Designing a minibinder against a MoaD/ThiS family protein

How can a small helical protein grip a surface where oily side chains lie among charges and exposed backbone? Covering the oily groups is favorable, but any polar group pulled away from water needs a new partner. That is the problem posed by this site on a MoaD/ThiS family protein from Actinomycetota.

The target sequence is: MIVVRLASALRTYADGAAHVEVDLPAPVTLRAVLDALDERHPAAGRRLRDEAGALRRHVNLFVGSDDARTLHGLDTVVSDGAEVAVFPAVSGG

The starting binder, 91 residues long, is: GISEEELLELYEKYPNATPSEFAKLLKKNGKGLSDEQIEKLAIAVPFGIADALEAIAKNGLDKGSAEDRKKLIKKFIMEELKAEIAEMAAQ

The two are predicted to dock like this:
Amino acid sequence: MIVVRLASALRTYADGAAHVEVDLPAPVTLRAVLDALDERHPAAGRRLRDEAGALRRHVNLFVGSDDARTLHGLDTVVSDGAEVAVFPAVSGG
Amino acid sequence: GISEEELLELYEKYPNATPSEFAKLLKKNGKGLSDEQIEKLAIAVPFGIADALEAIAKNGLDKGSAEDRKKLIKKFIMEELKAEIAEMAAQ
């Protein structure tokens, strides 16, 4: 079980859910996690990735305390029990 | 563990720390914290900021003073940190 934690701004697009449980056969990529999220909540998915499937510039995606962009981006592999945090970028504005 | 006061002091000392940097600070200063607890505390800062920015937008406060927005952001960060400590204490 992988858990995707959503900041308040994104919860509207996931029927108000603060957490979305993703049941995938770990280990899996963050891309696979977001694909599963997109299938459950397409509106949330459109907020996270553009039409090319790239993570939107001002969306942050973390595995634990590690920014996915400092790892392998959407190719970052996560294990069973991982918590993935998604929130809008806040610096600058 | 770590107290709310210690967390606040740490955040105020390093307000621009990334979650990874803040996690390292927590590991150094937080006695007996598990890796999971450290990760939850480290991510609470940006989650609080994101929630504060949504509240600012919903209440029309983006037109207000920058000082008022900073105070609100800090309040939301502290509430997230407090909630994580309370959850840890209940375990």

The target's strands carry Phe62, Ala85 and Phe87 alongside charged Arg5 and Glu83. Its loops add Gly64, Ser65 and Val90, and a helix supplies Ser8 and Ala9. The binder lays its third helix across this surface, with further contacts from its second and fourth. Every structure and change in binding here comes from computation, and none is measured. Each round makes substitutions in the parent, the best design so far.

1. Is P19S/F47L a gain or a loss for binding, in your view? Seemingly a loss, by prediction, so the parent stays. Binder Pro19, in helix 2, rests against target Phe62 and Ser65, while binder Phe47, in helix 3, touches target Arg5, Leu6, Ala7, Ala85 and Phe87. The variant cannot be placed reliably on the target. Both replacements plausibly give up nonpolar contact, but their effects cannot be separated.

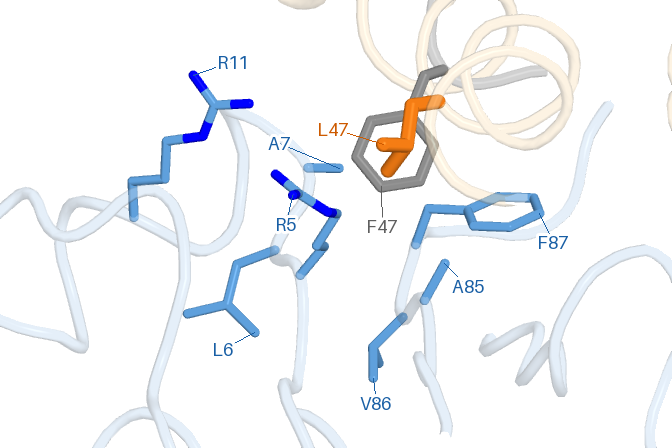
F47L is shown with the old side chain in gray, the new one in orange, and target residues including Arg5, Ala85 and Phe87 in blue. In every panel, a dashed line is a polar contact in that particular model; a bond that most other predictions lack is treated as absent in the text.

2. Would A42V/F47I be a step backward for this binder? Yes, predicted binding worsens, and the pair is dropped. Binder Ala42, in helix 3, only grazes target Ser65, and the variant has no dependable bound structure. Branched isoleucine may be a poor substitute for the flat ring of binder Phe47, although the bulkier valine could contribute too.

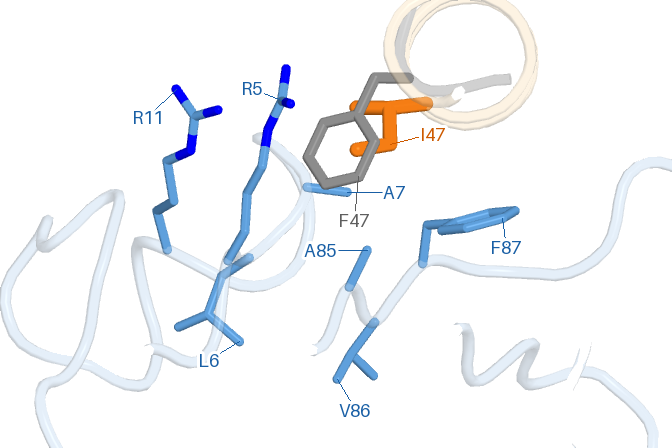
F47I is shown among target Arg5, Ala7, Ala85 and Phe87.

3. Does I43E/E54P leave affinity intact? No, computed affinity drops, and the parent stands. Within helix 3, binder Ile43 covers target Phe62, Ala85 and Phe87, while binder Glu54 meets target Ser8 and Ala9, hydrogen bonding to the latter's backbone. The new contacts are uncertain, but either substitution could hurt: glutamate brings charge to an oily patch, and proline tends to break helices.

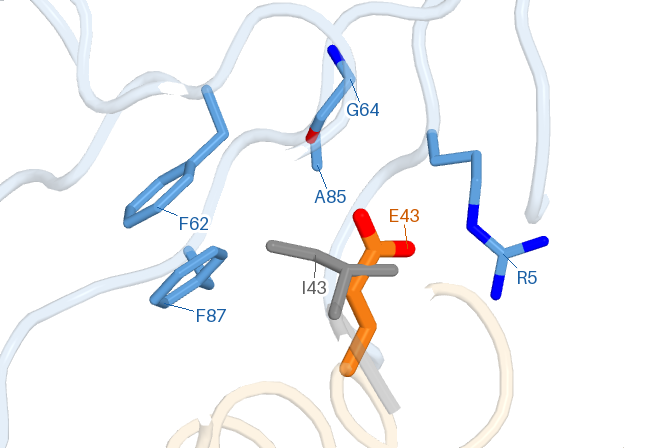
I43E is shown beside target Phe62, Ala85 and Phe87.

4. How does I49L/E54D look for binding? Unremarkable, with predicted binding about the same, so neither substitution is kept. At binder position 49 in helix 3, leucine touches target Val90 just as isoleucine does. The shorter binder Asp54 still reaches target Ala9 but loses the hydrogen bond there and the contact with target Ser8. A backbone hydrogen bond between binder Ser20 and target Ser65 also disappears. The contacts do not explain why these losses cost so little.

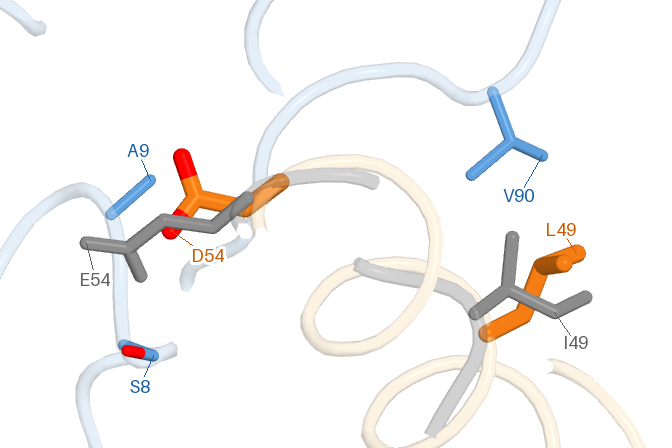
E54D and I49L are shown with target Ser8, Ala9 and Val90.

5. Would you call E39S/E54Y a gain or a loss? Seemingly a gain in modelled binding, and the variant becomes the parent. Binder Ser39, in helix 3, keeps the glutamate's contact with target Gly64. Binder Tyr54 lies against target Ser8 and Ala9 without the old backbone hydrogen bond. A ring may cover these small residues better, or shedding negative charge may help, but neither substitution can take sole credit.

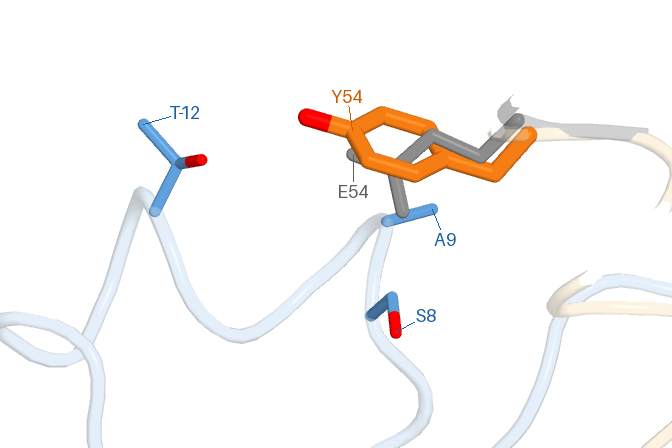
E54Y is shown near target Ser8, Ala9 and Thr12.

6. Would F47D/Y54N set this binder back? Yes, predicted binding worsens greatly, and the pair is rejected. The binder loses both the ring facing target Ala85 and Phe87 and the ring over target Ser8 and Ala9, and no convincing complex emerges. Burying aspartate against nonpolar groups is probably costly, though the smaller asparagine may share the blame.

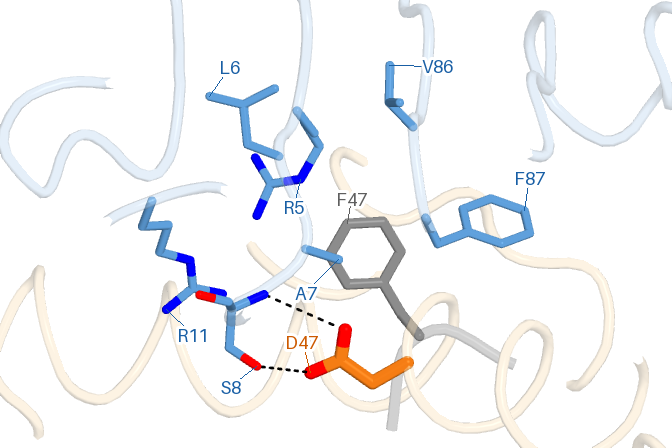
F47D is shown with target Arg5, Ala7, Arg11 and Phe87.

7. Does affinity survive P19E/I43L? No, it is predicted to fall sharply, so the parent is unchanged. Binder Pro19 and Ile43 both touch target Phe62, with the proline also meeting target Ser65 and the isoleucine target Phe87. Where the variant sits is unclear. A charge beside that aromatic patch is a plausible cause, and this pairing cannot tell us whether leucine alone would be tolerated.

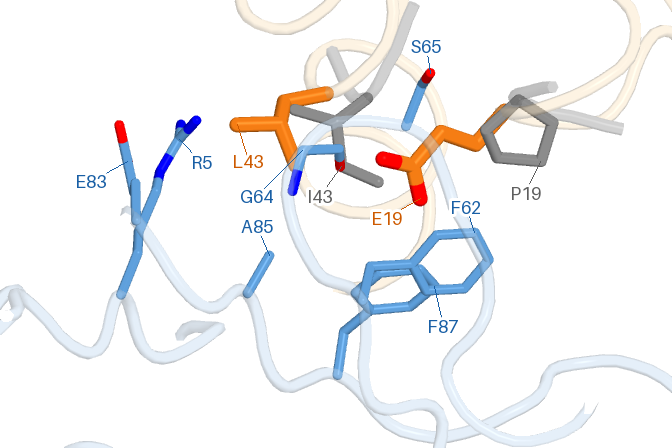
I43L and P19E are laid onto the earlier design's pose, near target Phe62, Ser65 and Phe87.

8. How does L72V look? Unremarkable, with computed binding essentially unchanged, and it is not carried forward. Binder position 72 lies in helix 4, where neither leucine nor valine makes lasting contact with the target. Trimming it presumably leaves the binding face undisturbed.

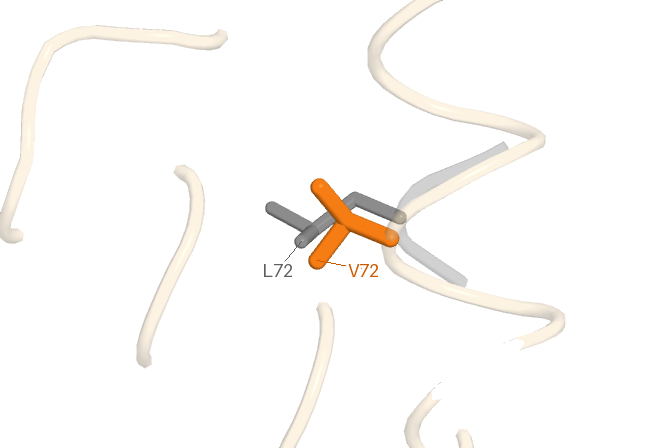
L72V is shown with no target residue close enough to draw.

9. Is I43M, in your view, a gain or a loss? Seemingly a gain in predicted binding, and it enters the parent. Binder Met43 keeps the isoleucine's contacts with target Phe62 and Phe87 and also reaches target Gly64 and Ser65. Nearby, binder Lys40 gains a salt bridge to target Glu83. Methionine is long, flexible and nonpolar, which probably lets it settle along the rings and extend to the adjoining loop.

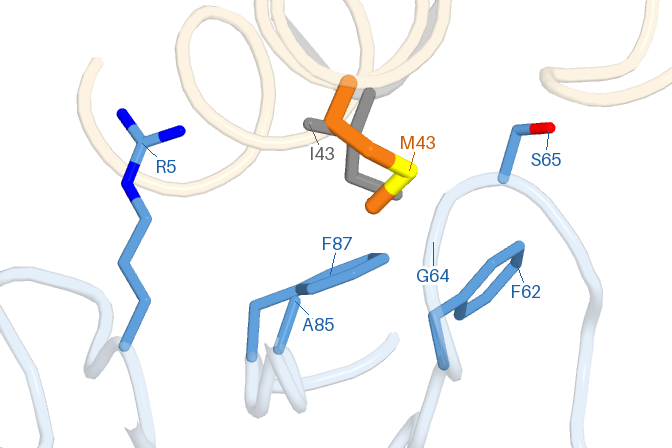
I43M is shown among target Phe62, Gly64, Ser65 and Phe87.

10. Would M43Q be a step backward? Yes, a large one in modelled binding, so methionine stays. Its contacts with the two target phenylalanines and the loop give way to a complex too uncertain to interpret. Glutamine has similar reach but ends in a polar amide. Because this substitution comes alone, it suggests that binder position 43 needs nonpolar character and that length is not enough.

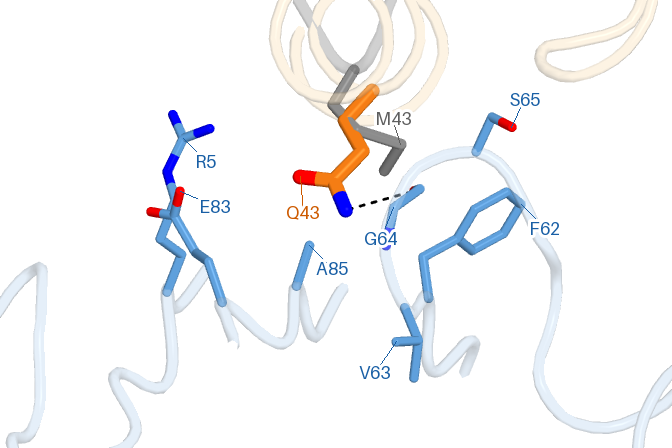
M43Q is shown beside target Phe62, Gly64 and Ser65.

11. Does F47Y leave affinity intact? No, predicted affinity drops, and phenylalanine is retained. Binder Tyr47 still touches target Arg5, Ala7, Ala85 and Phe87, loses target Leu6, and adds hydrogen bonds to the backbone of target Arg5 and Val86. New hydrogen bonds need not be a net benefit: these may fail to repay the cost of taking the hydroxyl out of water, or may shift the ring.

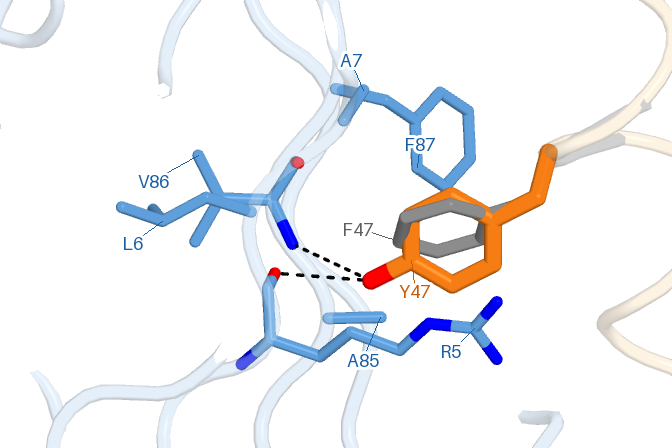
F47Y is shown with target Arg5, Leu6, Val86 and Phe87.

12. How does Y54H/M88I look for binding? Promising: computed binding improves, and both substitutions are kept. Binder His54 rests on target Ser8 and Ala9 as tyrosine does, while binder position 88, in helix 4, has no persistent target contact before or after. The smaller ring may suit this polar edge, but the contacts neither explain the gain nor show which substitution supplies it.

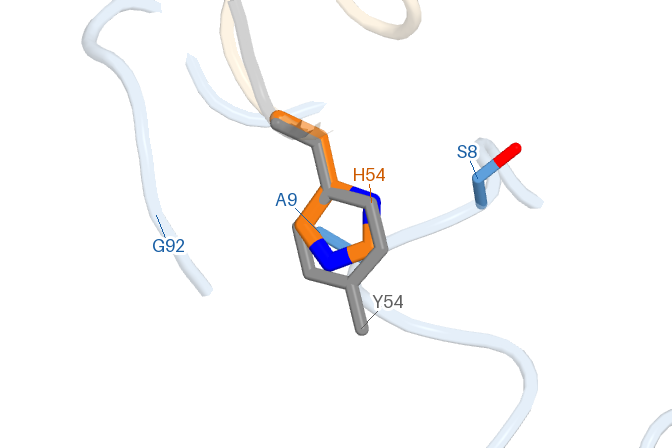
Y54H is shown near target Ser8, Ala9 and Gly92.

13. Would you judge F47K/E84L a gain or a loss? Seemingly a heavy loss of predicted binding, and the pair is discarded. Binder Glu84, in helix 4, only brushes target Arg5 in the parent, whereas binder Phe47 is extensively engaged. The variant finds no trustworthy placement. Lysine probably suffers from replacing a ring with a positive charge near target Arg5, although removing the glutamate may add to the damage.

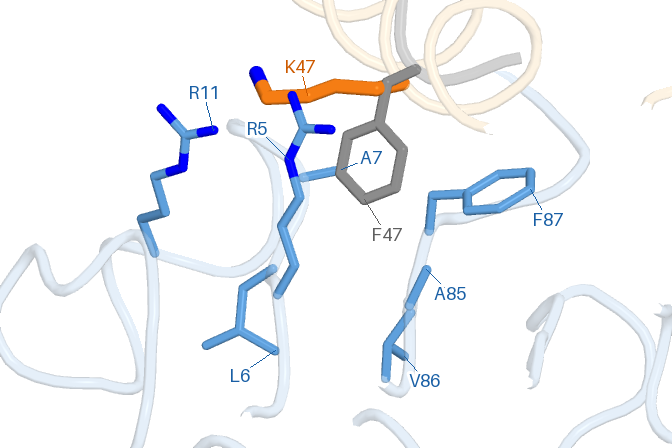
F47K is laid onto the earlier design's pose, beside target Arg5, Ala85 and Phe87.

14. Would L53Y be a step backward? No, it is a predicted step forward and gives a new parent. Binder Leu53, in helix 3, touches target Val90 in the starting design but has no stable target contact by this stage. Tyrosine restores that contact, and binder His54 gains a hydrogen bond to target Ser8. The longer side chain probably spans the gap to the target loop more easily.

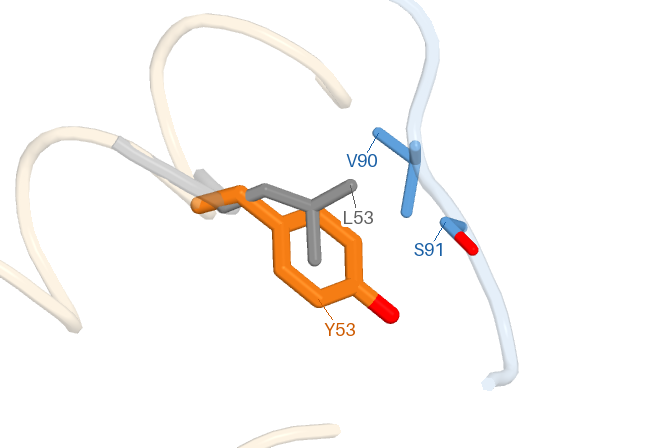
L53Y is shown with target Val90 and Ser91.

15. Does E12D/E80Y leave affinity where it is? No, computed affinity actually increases, and both substitutions are adopted. Binder position 12, in helix 1, has no regular target contact either way. In helix 4, binder Tyr80 trades the glutamate's salt bridge with target Arg5 for a glancing touch. Binder Lys40 regains its bridge to target Glu83 and binder Asp51 nestles against target Ser8, while binder Phe47 loses target Leu6 and binder His54 loses its hydrogen bond. This mixed exchange offers no clear reason for the gain.

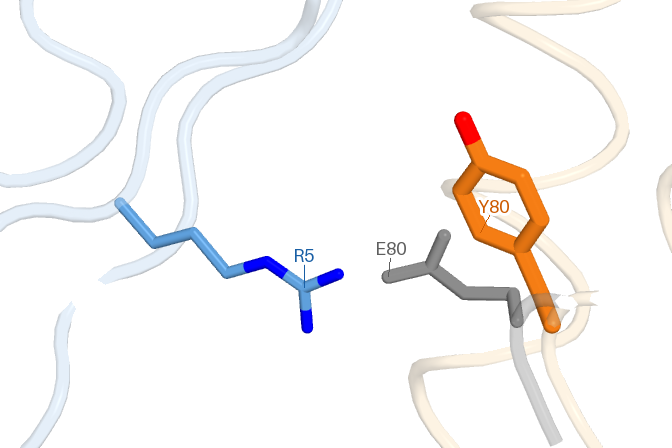
E80Y is shown beside target Arg5.

16. How does I56M look for binding? Poor; modelled binding deteriorates, so isoleucine remains. Neither side chain at this helix 3 position consistently touches the target. Elsewhere, binder Ala50 shifts from target Phe87 to Pro88, binder Phe47 recovers target Leu6, and binder Tyr80 hydrogen bonds to target Arg11. The helix may sit differently, but the cause of the loss is uncertain.

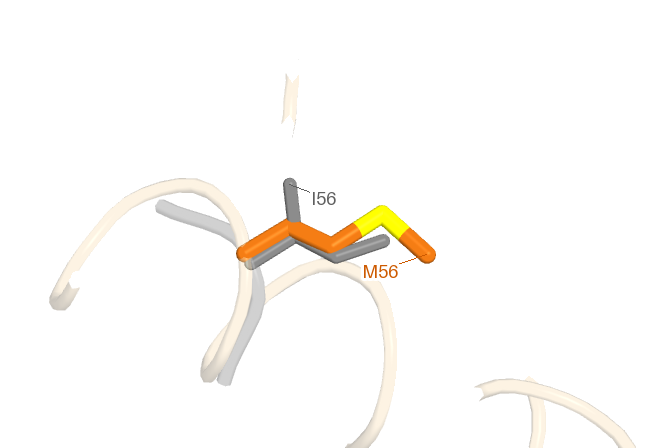
I56M is shown with no target residue near enough to include.

17. Is E6D/S34T a gain or a loss? Seemingly a loss in predicted binding, and the parent holds. Binder positions 6, in helix 1, and 34, in a loop, lack steady target contacts before and after. The shifts seen in round 16 recur, and the bridge from binder Lys40 to target Glu83 breaks. An indirect effect on the binder's shape is possible even with such conservative substitutions.

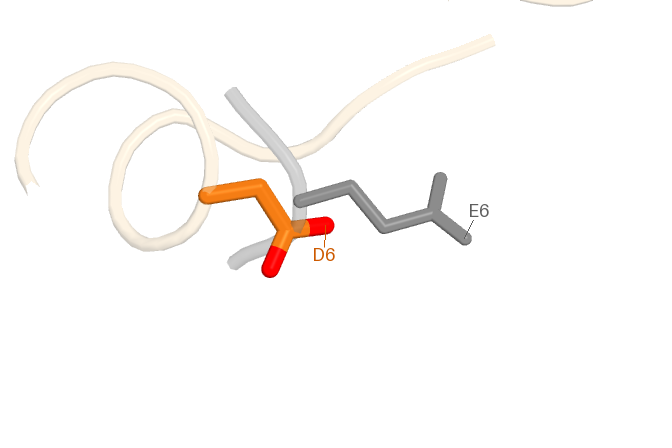
E6D is shown with no target residue within drawing range.

The best design is the one from round 15, carrying E12D/E39S/I43M/L53Y/E54H/E80Y/M88I relative to the start. It is predicted to bind far better than the starting binder, and its interface is modelled with confidence.

Its sequence is: GISEEELLELYDKYPNATPSEFAKLLKKNGKGLSDEQISKLAMAVPFGIADAYHAIAKNGLDKGSAEDRKKLIKKFIMEYLKAEIAEIAAQ

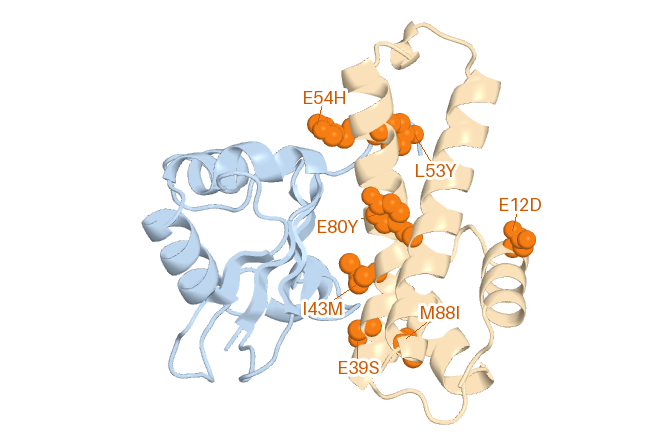
The final complex is shown with the target in pale blue, the binder in pale orange, and side chains that differ from the start as orange spheres.

What does this target want from a binder? The predictions favor a helix with a nonpolar center: a flexible methionine at binder position 43 across target Phe62 and Phe87, and a phenylalanine at binder position 47 against target Arg5, Ala7, Ala85 and Phe87. Toward the edge, they favor binder Tyr53 reaching target Val90. A neutral ring at binder position 54, over target Ser8 and Ala9, also accompanies gains, though always with a second substitution.

Around that center, the favored design keeps binder Pro19 on target Phe62 and pairs its polar groups: binder Ser20 with the backbone of target Ser65, binder Lys40 with target Glu83, and binder Asp51 with target Ser8. A salt bridge to target Arg5 appears dispensable. The predictions argue against glutamine at binder position 43 or even an added hydroxyl at 47. Less directly, through paired substitutions, they discourage charge at either position, aliphatic replacements for the phenylalanine, and proline at binder position 54. They also advise checking substitutions outside the interface, since these too can weaken predicted binding.